Designing a minibinder for a DUF6966 domain protein

The surface covered by the binder lies on a DUF6966 domain-containing protein from Micromonosporaceae. It is mostly helical, mixing aromatic side chains with charged and polar ones, and runs into a loop carrying a methionine and glycines. The binder is a helical minibinder of 76 residues.

Target sequence: MTRDGIRGGQQRVDVLLDRLTDAEERLHQLGDGHWANWLARDRARVAQGDAYGLEHLKQAFGGMGSINDAYPQDDGAIGATLADIHRLAAQLLADHQAADGPGVHRSPPR

Starting binder sequence: GPRRLSDEEQRRLIEARAKELFDYYTRELGLSPEEAIERAFDIVAESISPLPQFEGFSEESLRKIFERFLEREAAR

Predicted starting complex, target first:
């Protein structure tokens, strides 16, 4: 990957962190400690450069009782913010996987 | 909201999700089967904890499902 791709990735990381902070605050206001805590853990991981934060965050939007089932994209500001988070996380995770290549994906476990 | 699922349906959904996560962690991230199971267990435990569909489902039952799953994958 070029140095420009890395800079673009850092800009998206910063935007993701801002969106996560906003969503976490809104989820606490709504009384949803479960999803707020999920996002807070992943925000901390992403802020430290731990790609597992992106992997774990992606799982909030997949599987049983996903966050976007609870807050659909058209559910006001929180839904739109979560949709942005999902898109950014998917983009960043895809960029991270492409840069590392298969078989070199060693994130430290928490 | 949704009502509690039967024990069999709970198990089926958990096993399906465990397989999705295990395949992701081993095939795409290159983790060992044991590490993949640890991560998959954490995701599923966190996912089902607030869901009424899984009311009364114990962590011990979840662990047994994952132990059996790992045994099956190790036998392949």
């Amino acid at each position: 990957m070029t140095r420009d791709g890395i800079r673009g990735g850092q800009q998206r990381v910063d935007v993701l962190l801002d969106r996560l902070t906003d969503a976490e605050e809104r989820l606490h206001q709504l009384g949803d400690g479960h999803w707020a805590n999920w996002l807070a853990r992943d925000r901390a991981r992403v802020a430290q450069g731990d790609a597992y934060g992106l992997e774990h965050l992606k799982q909030a939007f997949g599987g049983m009782g996903s966050i976007n089932d609870a807050y659909p994209q058209d559910d006001g500001a929180i839904g739109a913010t979560l949709a942005d988070i999902h898109r950014l996380a998917a983009q960043l995770l895809a960029d991270h996987q492409a840069a590392d290549g298969p078989g070199v994906h060693r994130s430290p476990p928490r | 909201g949704p009502r509690r699922l039967s024990d069999e349906e709970q198990r089926r959904l958990i096993e399906a999700r465990a397989k999705e996560l295990f395949d992701y962690y081993t095939r795409e991230l290159g983790l060992s089967p044991e590490e993949a199971i640890e991560r998959a267990f954490d995701i599923v435990a966190e996912s089902i904890s607030p869901l009424p569909q899984f009311e009364g489902f114990s962590e011990e039952s979840l662990r047994k499902i994952f132990e059996r799953f790992l045994e099956r994958e190790a036998a392949r």

All structures and binding outcomes here come from computation, and none has been measured. Mutations are always in the binder, and each variant is compared with the reference, the best design so far.

At the start, the binder's second helix lays R39, I43 and E46 along target W38, R41, Y52, E55, H56 and Q59. Its first helix also reaches Q59, and the loop after its second helix covers target H34, M64 and G65.

The first variant, I48W with S61T, is predicted to bind much more weakly. Binder I48 packs against target M64 in the reference, whereas S61, in the third helix, makes no lasting contact. The variant has no reliable bound model. Tryptophan may be too bulky beside the methionine, though the two mutations cannot be separated.

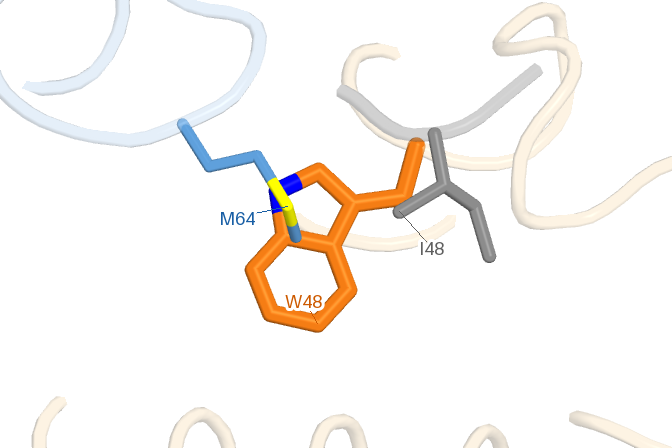
I48W beside target M64, with the old side chain gray, the new one orange and target residues blue. The close-ups each come from a single predicted structure, whose polar contacts are dashed; a bond that most other predictions lack is treated as absent in the text.

Combining R39D, E46D, P50F and F54L is strongly disfavored by the calculation. The original residues touch target Y52 and E55 (from R39), W38, R41 and H56 (from E46), H34 (from P50) and M64 (from F54). No dependable complex emerges. Replacing arginine's salt bridge to E55 with a like charge is one plausible cause among several.

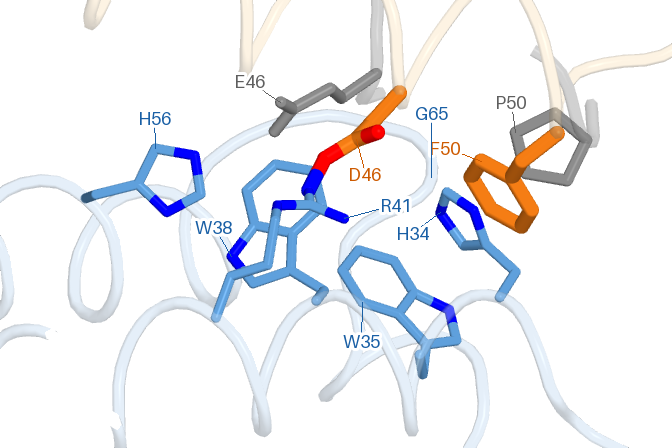
E46D and P50F near target H34, W38, R41 and H56.

With L29F and D42E, predicted affinity increases. In the first helix, the phenylalanine keeps leucine's contact with target E55 and extends to L93 and Q97. In the second, D42 has no steady partner, but glutamate, one carbon longer, forms a salt bridge with target R45 and both hydrogen-bonds to and packs against Y52. Binder Y25 also settles against E55. Either mutation could account for the gain, and the pair becomes the reference.

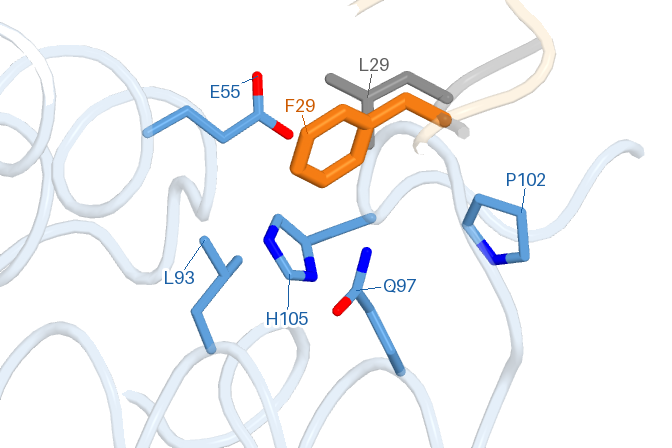
L29F with target E55, L93 and Q97.

The modelled interaction gets weaker with Y25F, F29L, E42D and F54L. Back as aspartate, position 42 loses target R45 and Y52, while L29 no longer reaches L93. F25 only grazes target E55, and binder R39 loses its salt bridge there, although Y24 gains a hydrogen bond to it. L54 still meets target M64. The result fits a need for reach at 42 without isolating it.

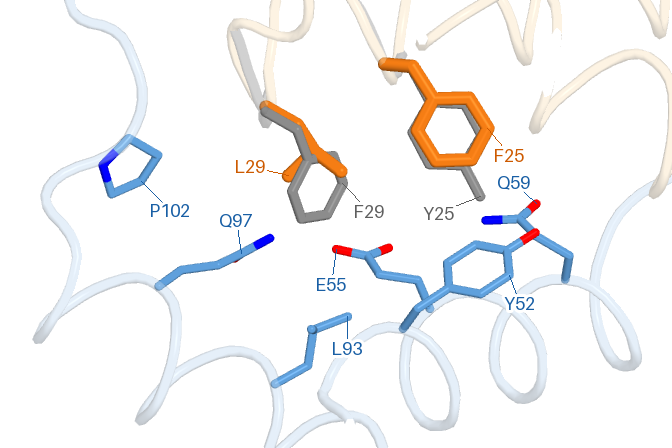
F29L and Y25F near target Y52, E55, L93 and Q97.

L13A alone is computed to be unfavorable. This first-helix leucine only brushes target M64, and alanine makes no steady contact. So small a loss hardly explains the result; the leucine may also support the binder's own fold.

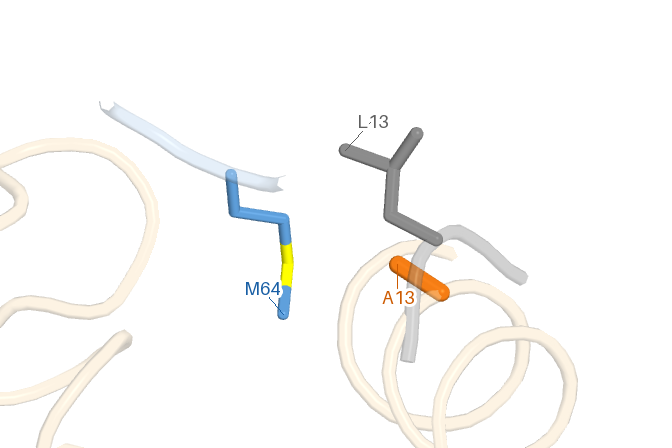
L13A near target M64.

Predicted affinity decreases sharply for R17E with E42N, and the binder can no longer be placed with confidence. In the reference, R17 hydrogen-bonds to target Q59 and lies against G63 and M64. Glutamate lacks arginine's length and hydrogen-bond donors, while neutral asparagine cannot reproduce E42's salt bridge to target R45. Both losses could matter.

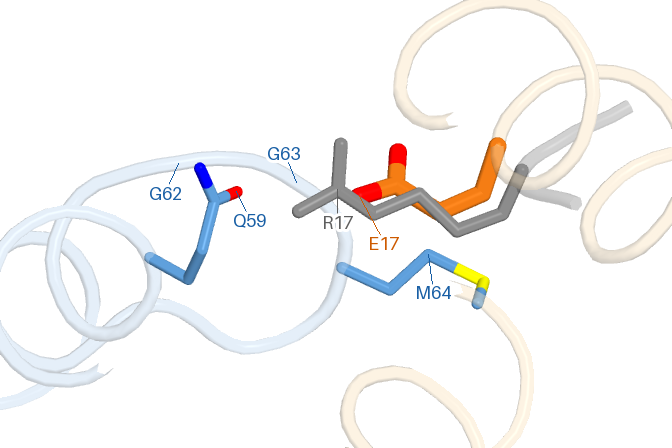
R17E near target Q59, G63 and M64.

R39W is favored by the calculation and is carried forward. Arginine packs on target Y52 and pairs with E55; tryptophan gives up the charge pairing and packs against both. Binder Y24 and Y25 now hydrogen-bond to E55, while F29 slips away from target L93 and Q97. A broad ring seems to suit this spot better than the salt bridge, perhaps because the tyrosines can satisfy the carboxylate instead.

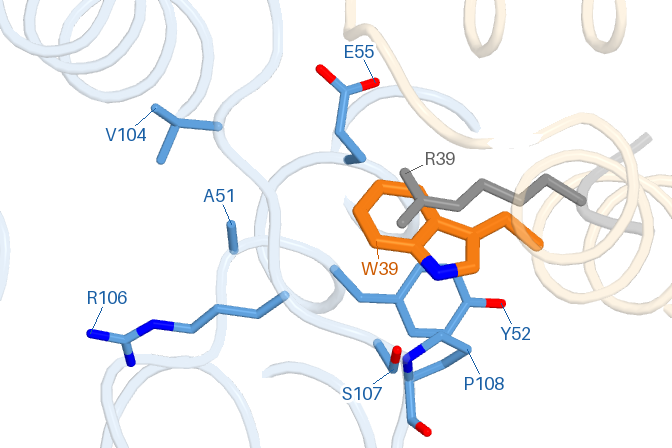
R39W beside target Y52 and E55.

I14V leaves predicted affinity essentially unchanged. The first-helix isoleucine has no steady target contact, and valine just skims M64. Binder F29 regains target L93 while Y24 loses its hydrogen bond to E55. The position appears peripheral, and the reference keeps isoleucine.

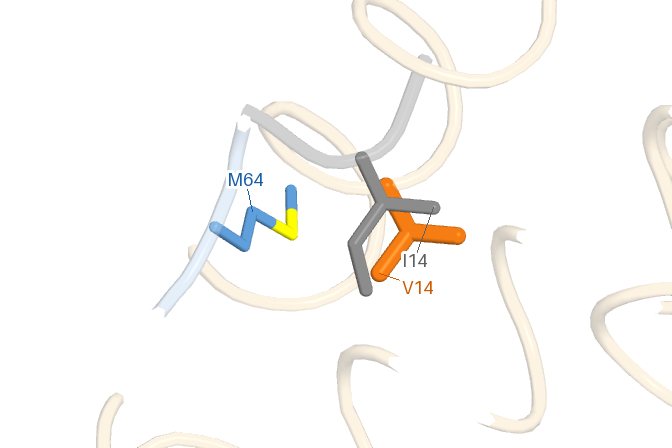
I14V near target M64.

The pair I43V and L51F is computed to be highly unfavorable, yielding no trustworthy bound arrangement. Binder I43 sits against target Y52, H56 and Q59, and loop residue L51 covers M64 and G65. Valine might leave a gap at the first site, or phenylalanine might crowd the second.

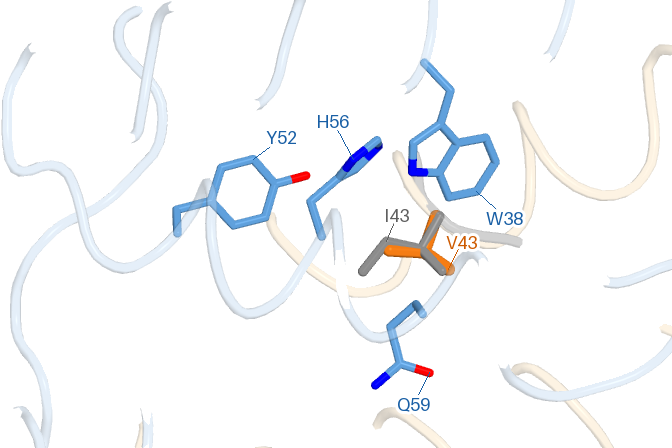
I43V among target W38, Y52, H56 and Q59.

For W39A, I43E, E46P and P50D together, the modelled interaction gets far weaker. No convincing complex forms. Alanine removes the ring from target Y52 and E55, glutamate puts a charge where I43 packs, and aspartate replaces the proline against target H34. Proline at 46 removes the acid paired with target R41 and may also distort the helix. Any of these could suffice.

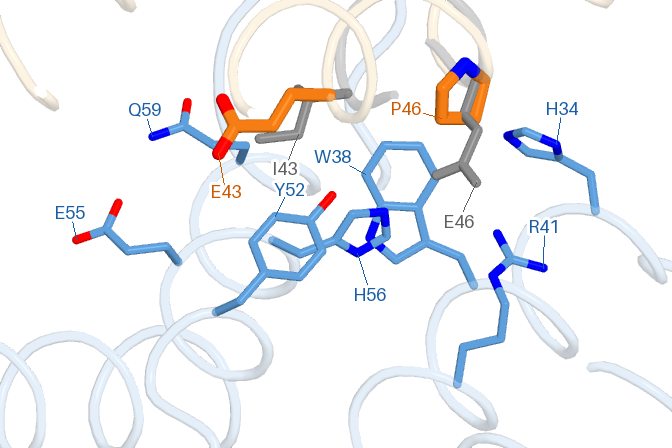
I43E and E46P, laid onto the earlier design's pose, near target W38, R41, Y52, H56 and Q59.

I43L by itself is predicted to bind much more weakly. Isoleucine's packing against target Y52, H56 and Q59 gives way to a model with no settled position for the binder. Leucine has the same size and similar hydrophobicity but branches one carbon farther from the backbone, so this site probably selects for shape. That would also fit the variants containing valine and glutamate here.

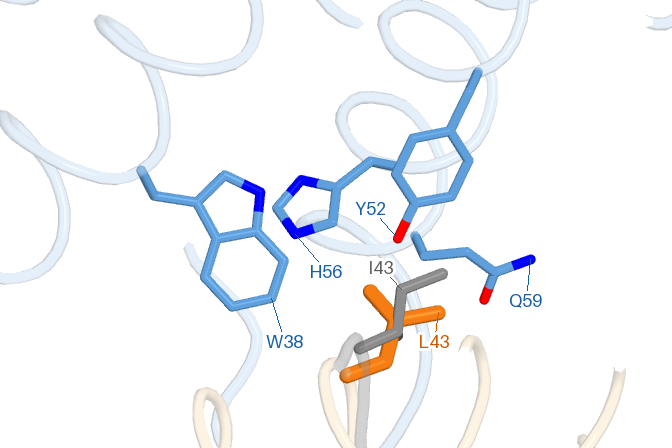
I43L among target W38, Y52, H56 and Q59.

R17K, G30Q, L31W and F54Y together bring a large decrease in predicted affinity. Lysine keeps target M64 but loses arginine's hydrogen bond to Q59. In the loop after the first helix, G30 and L31 only graze target H105; Q30 finds no partner, while W31 packs on Y52 and R106. Y54 stays on target M64, and binder W39 picks up P109. Meanwhile binder Y25 loses E55, and E42 loses its hydrogen bond to Y52. The new packing apparently does not repay the lost interactions.

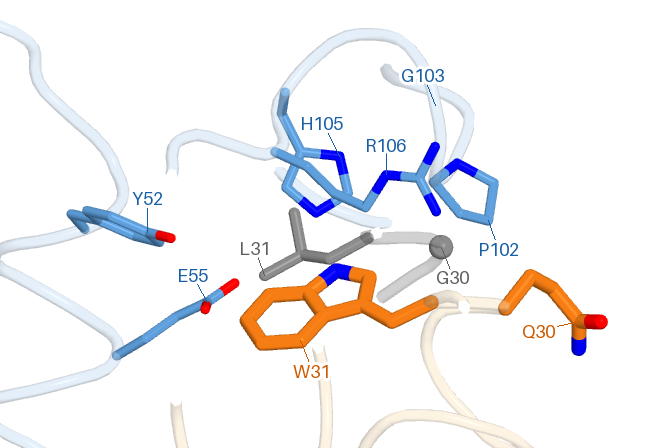
L31W and G30Q near target Y52, H105 and R106.

The variant carrying I14V, Y24E, E35L and S61D is predicted to bind more tightly, and becomes the reference. The contacts do not explain why. Binder Y24 hydrogen-bonds to and packs on target E55, whereas E24 puts a like charge near it. V14 skims target M64, positions 35 and 61 have no steady contact before or after, and F29 shifts from E55 to Q97. I14V alone made no real difference, so the benefit likely involves the other mutations.

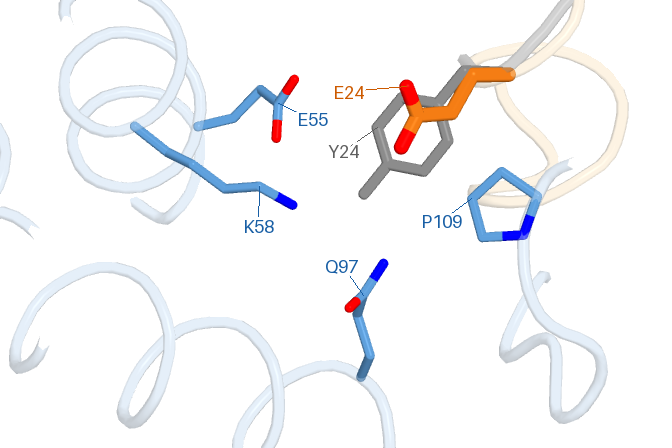
Y24E near target E55 and K58.

The calculation strongly disfavors F29Y, W39R, E42D and P52L in combination, and finds no credible bound structure. Binder F29 rests on target L93 and Q97 in the reference, and binder P52 is a loop residue without a steady contact. The reversions at 39 and 42 remove side chains that both engage target Y52, a likely though unproven source of the loss.

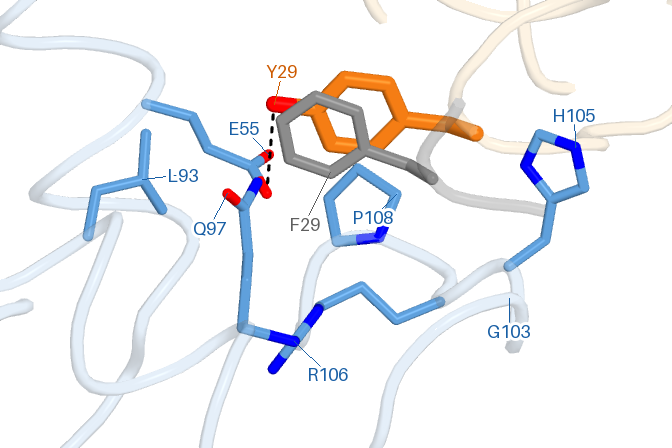
F29Y near target E55, L93 and Q97.

With F29V and E46D, the modelled interaction gets stronger, and both mutations are kept. Valine gives up the contacts with target L93 and Q97, which suggests they are dispensable. Aspartate retains glutamate's packing on target W38, salt bridge to R41 and hydrogen bond to H56. Along the same helix, E42 adds a salt bridge to R41, I43 packs on Y52, and W39 gains a backbone hydrogen bond with Y52. The shorter acid may let the helix sit closer.

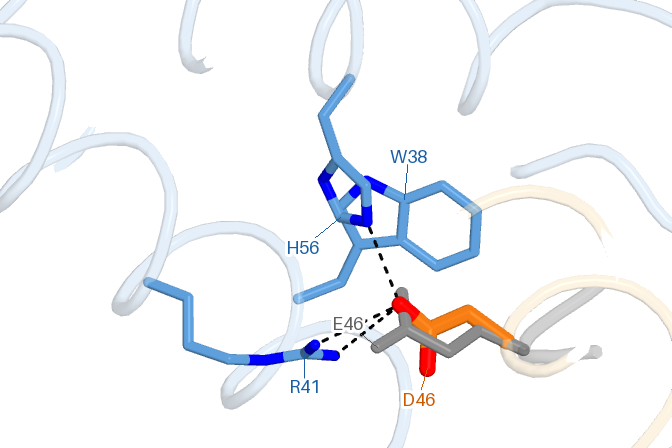
E46D with target W38, R41 and H56.

Reverting with D46E alone is computed to be unfavorable. Position 46 keeps the same partners, but binder E42 loses target R41 and I43 loses Y52. This isolates a preference for aspartate in this design, seemingly exerted through its neighbors. It also suggests that the earlier four-mutation variant containing E46D suffered from its other mutations or its different background.

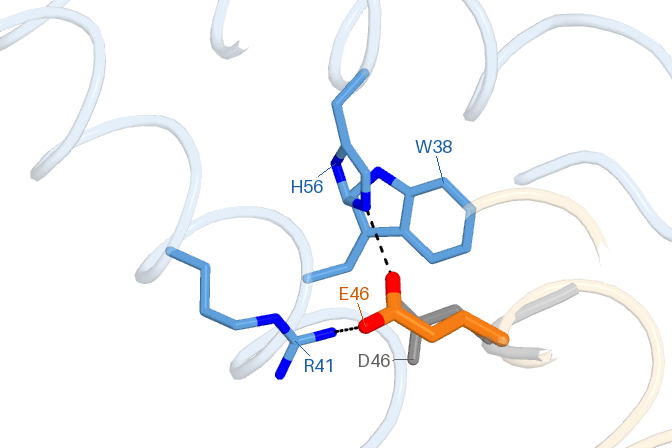
D46E with target W38, R41 and H56.

L21Y with Q53D is predicted to bind far more weakly. In the first helix, L21 makes only glancing contact with target Q59; tyrosine packs against it and hydrogen-bonds to it, but binder R17 loses its own bond there. Loop position 53 has no steady contact in either form. The tyrosine may displace a better partner, though an effect of Q53D cannot be excluded.

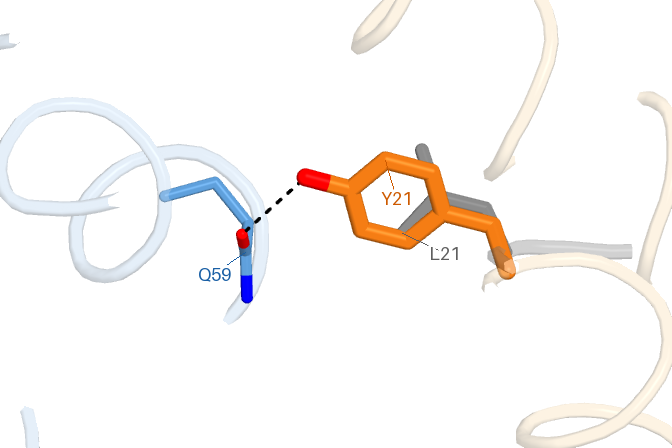
L21Y beside target Q59.

The best design overall is the reference established by F29V and E46D. It differs from the start by I14V, Y24E, L29V, E35L, R39W, D42E, E46D and S61D, and is predicted to bind much more tightly, with a confidently modelled interface.

Final binder sequence: GPRRLSDEEQRRLVEARAKELFDEYTREVGLSPELAIEWAFEIVADSISPLPQFEGFSEEDLRKIFERFLEREAAR

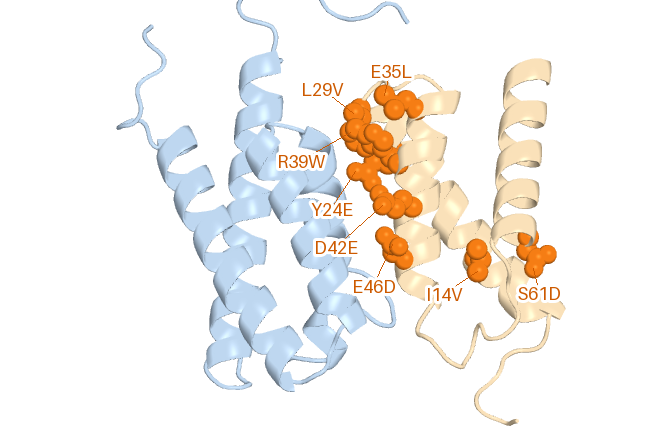
The final complex, with the target pale blue, the binder pale orange and side chains that differ from the start as orange spheres.

For this target, the predictions favor an interface carried by one face of the binder's second helix. They favor tryptophan at 39 against target Y52 and E55, isoleucine at 43 against Y52, H56 and Q59, and a short acid at 46 meeting W38, R41 and H56. Glutamate at 42, long enough to reach target R41, R45 and Y52, accompanies the better designs, although it is never tested alone. Around this core, the best model uses binder R17 to hydrogen-bond to target Q59, Y25 to engage E55, and loop residues P50 and L51 to cover H34 and G65.

The predictions argue against reshaping I43, even to leucine, lengthening D46 or trimming L13 to alanine. Less certainly, because the mutations come in groups, they disfavor shortening E42, disturbing the bond between binder R17 and target Q59, and placing larger aromatics at binder positions 21, 31, 48, 50 or 51.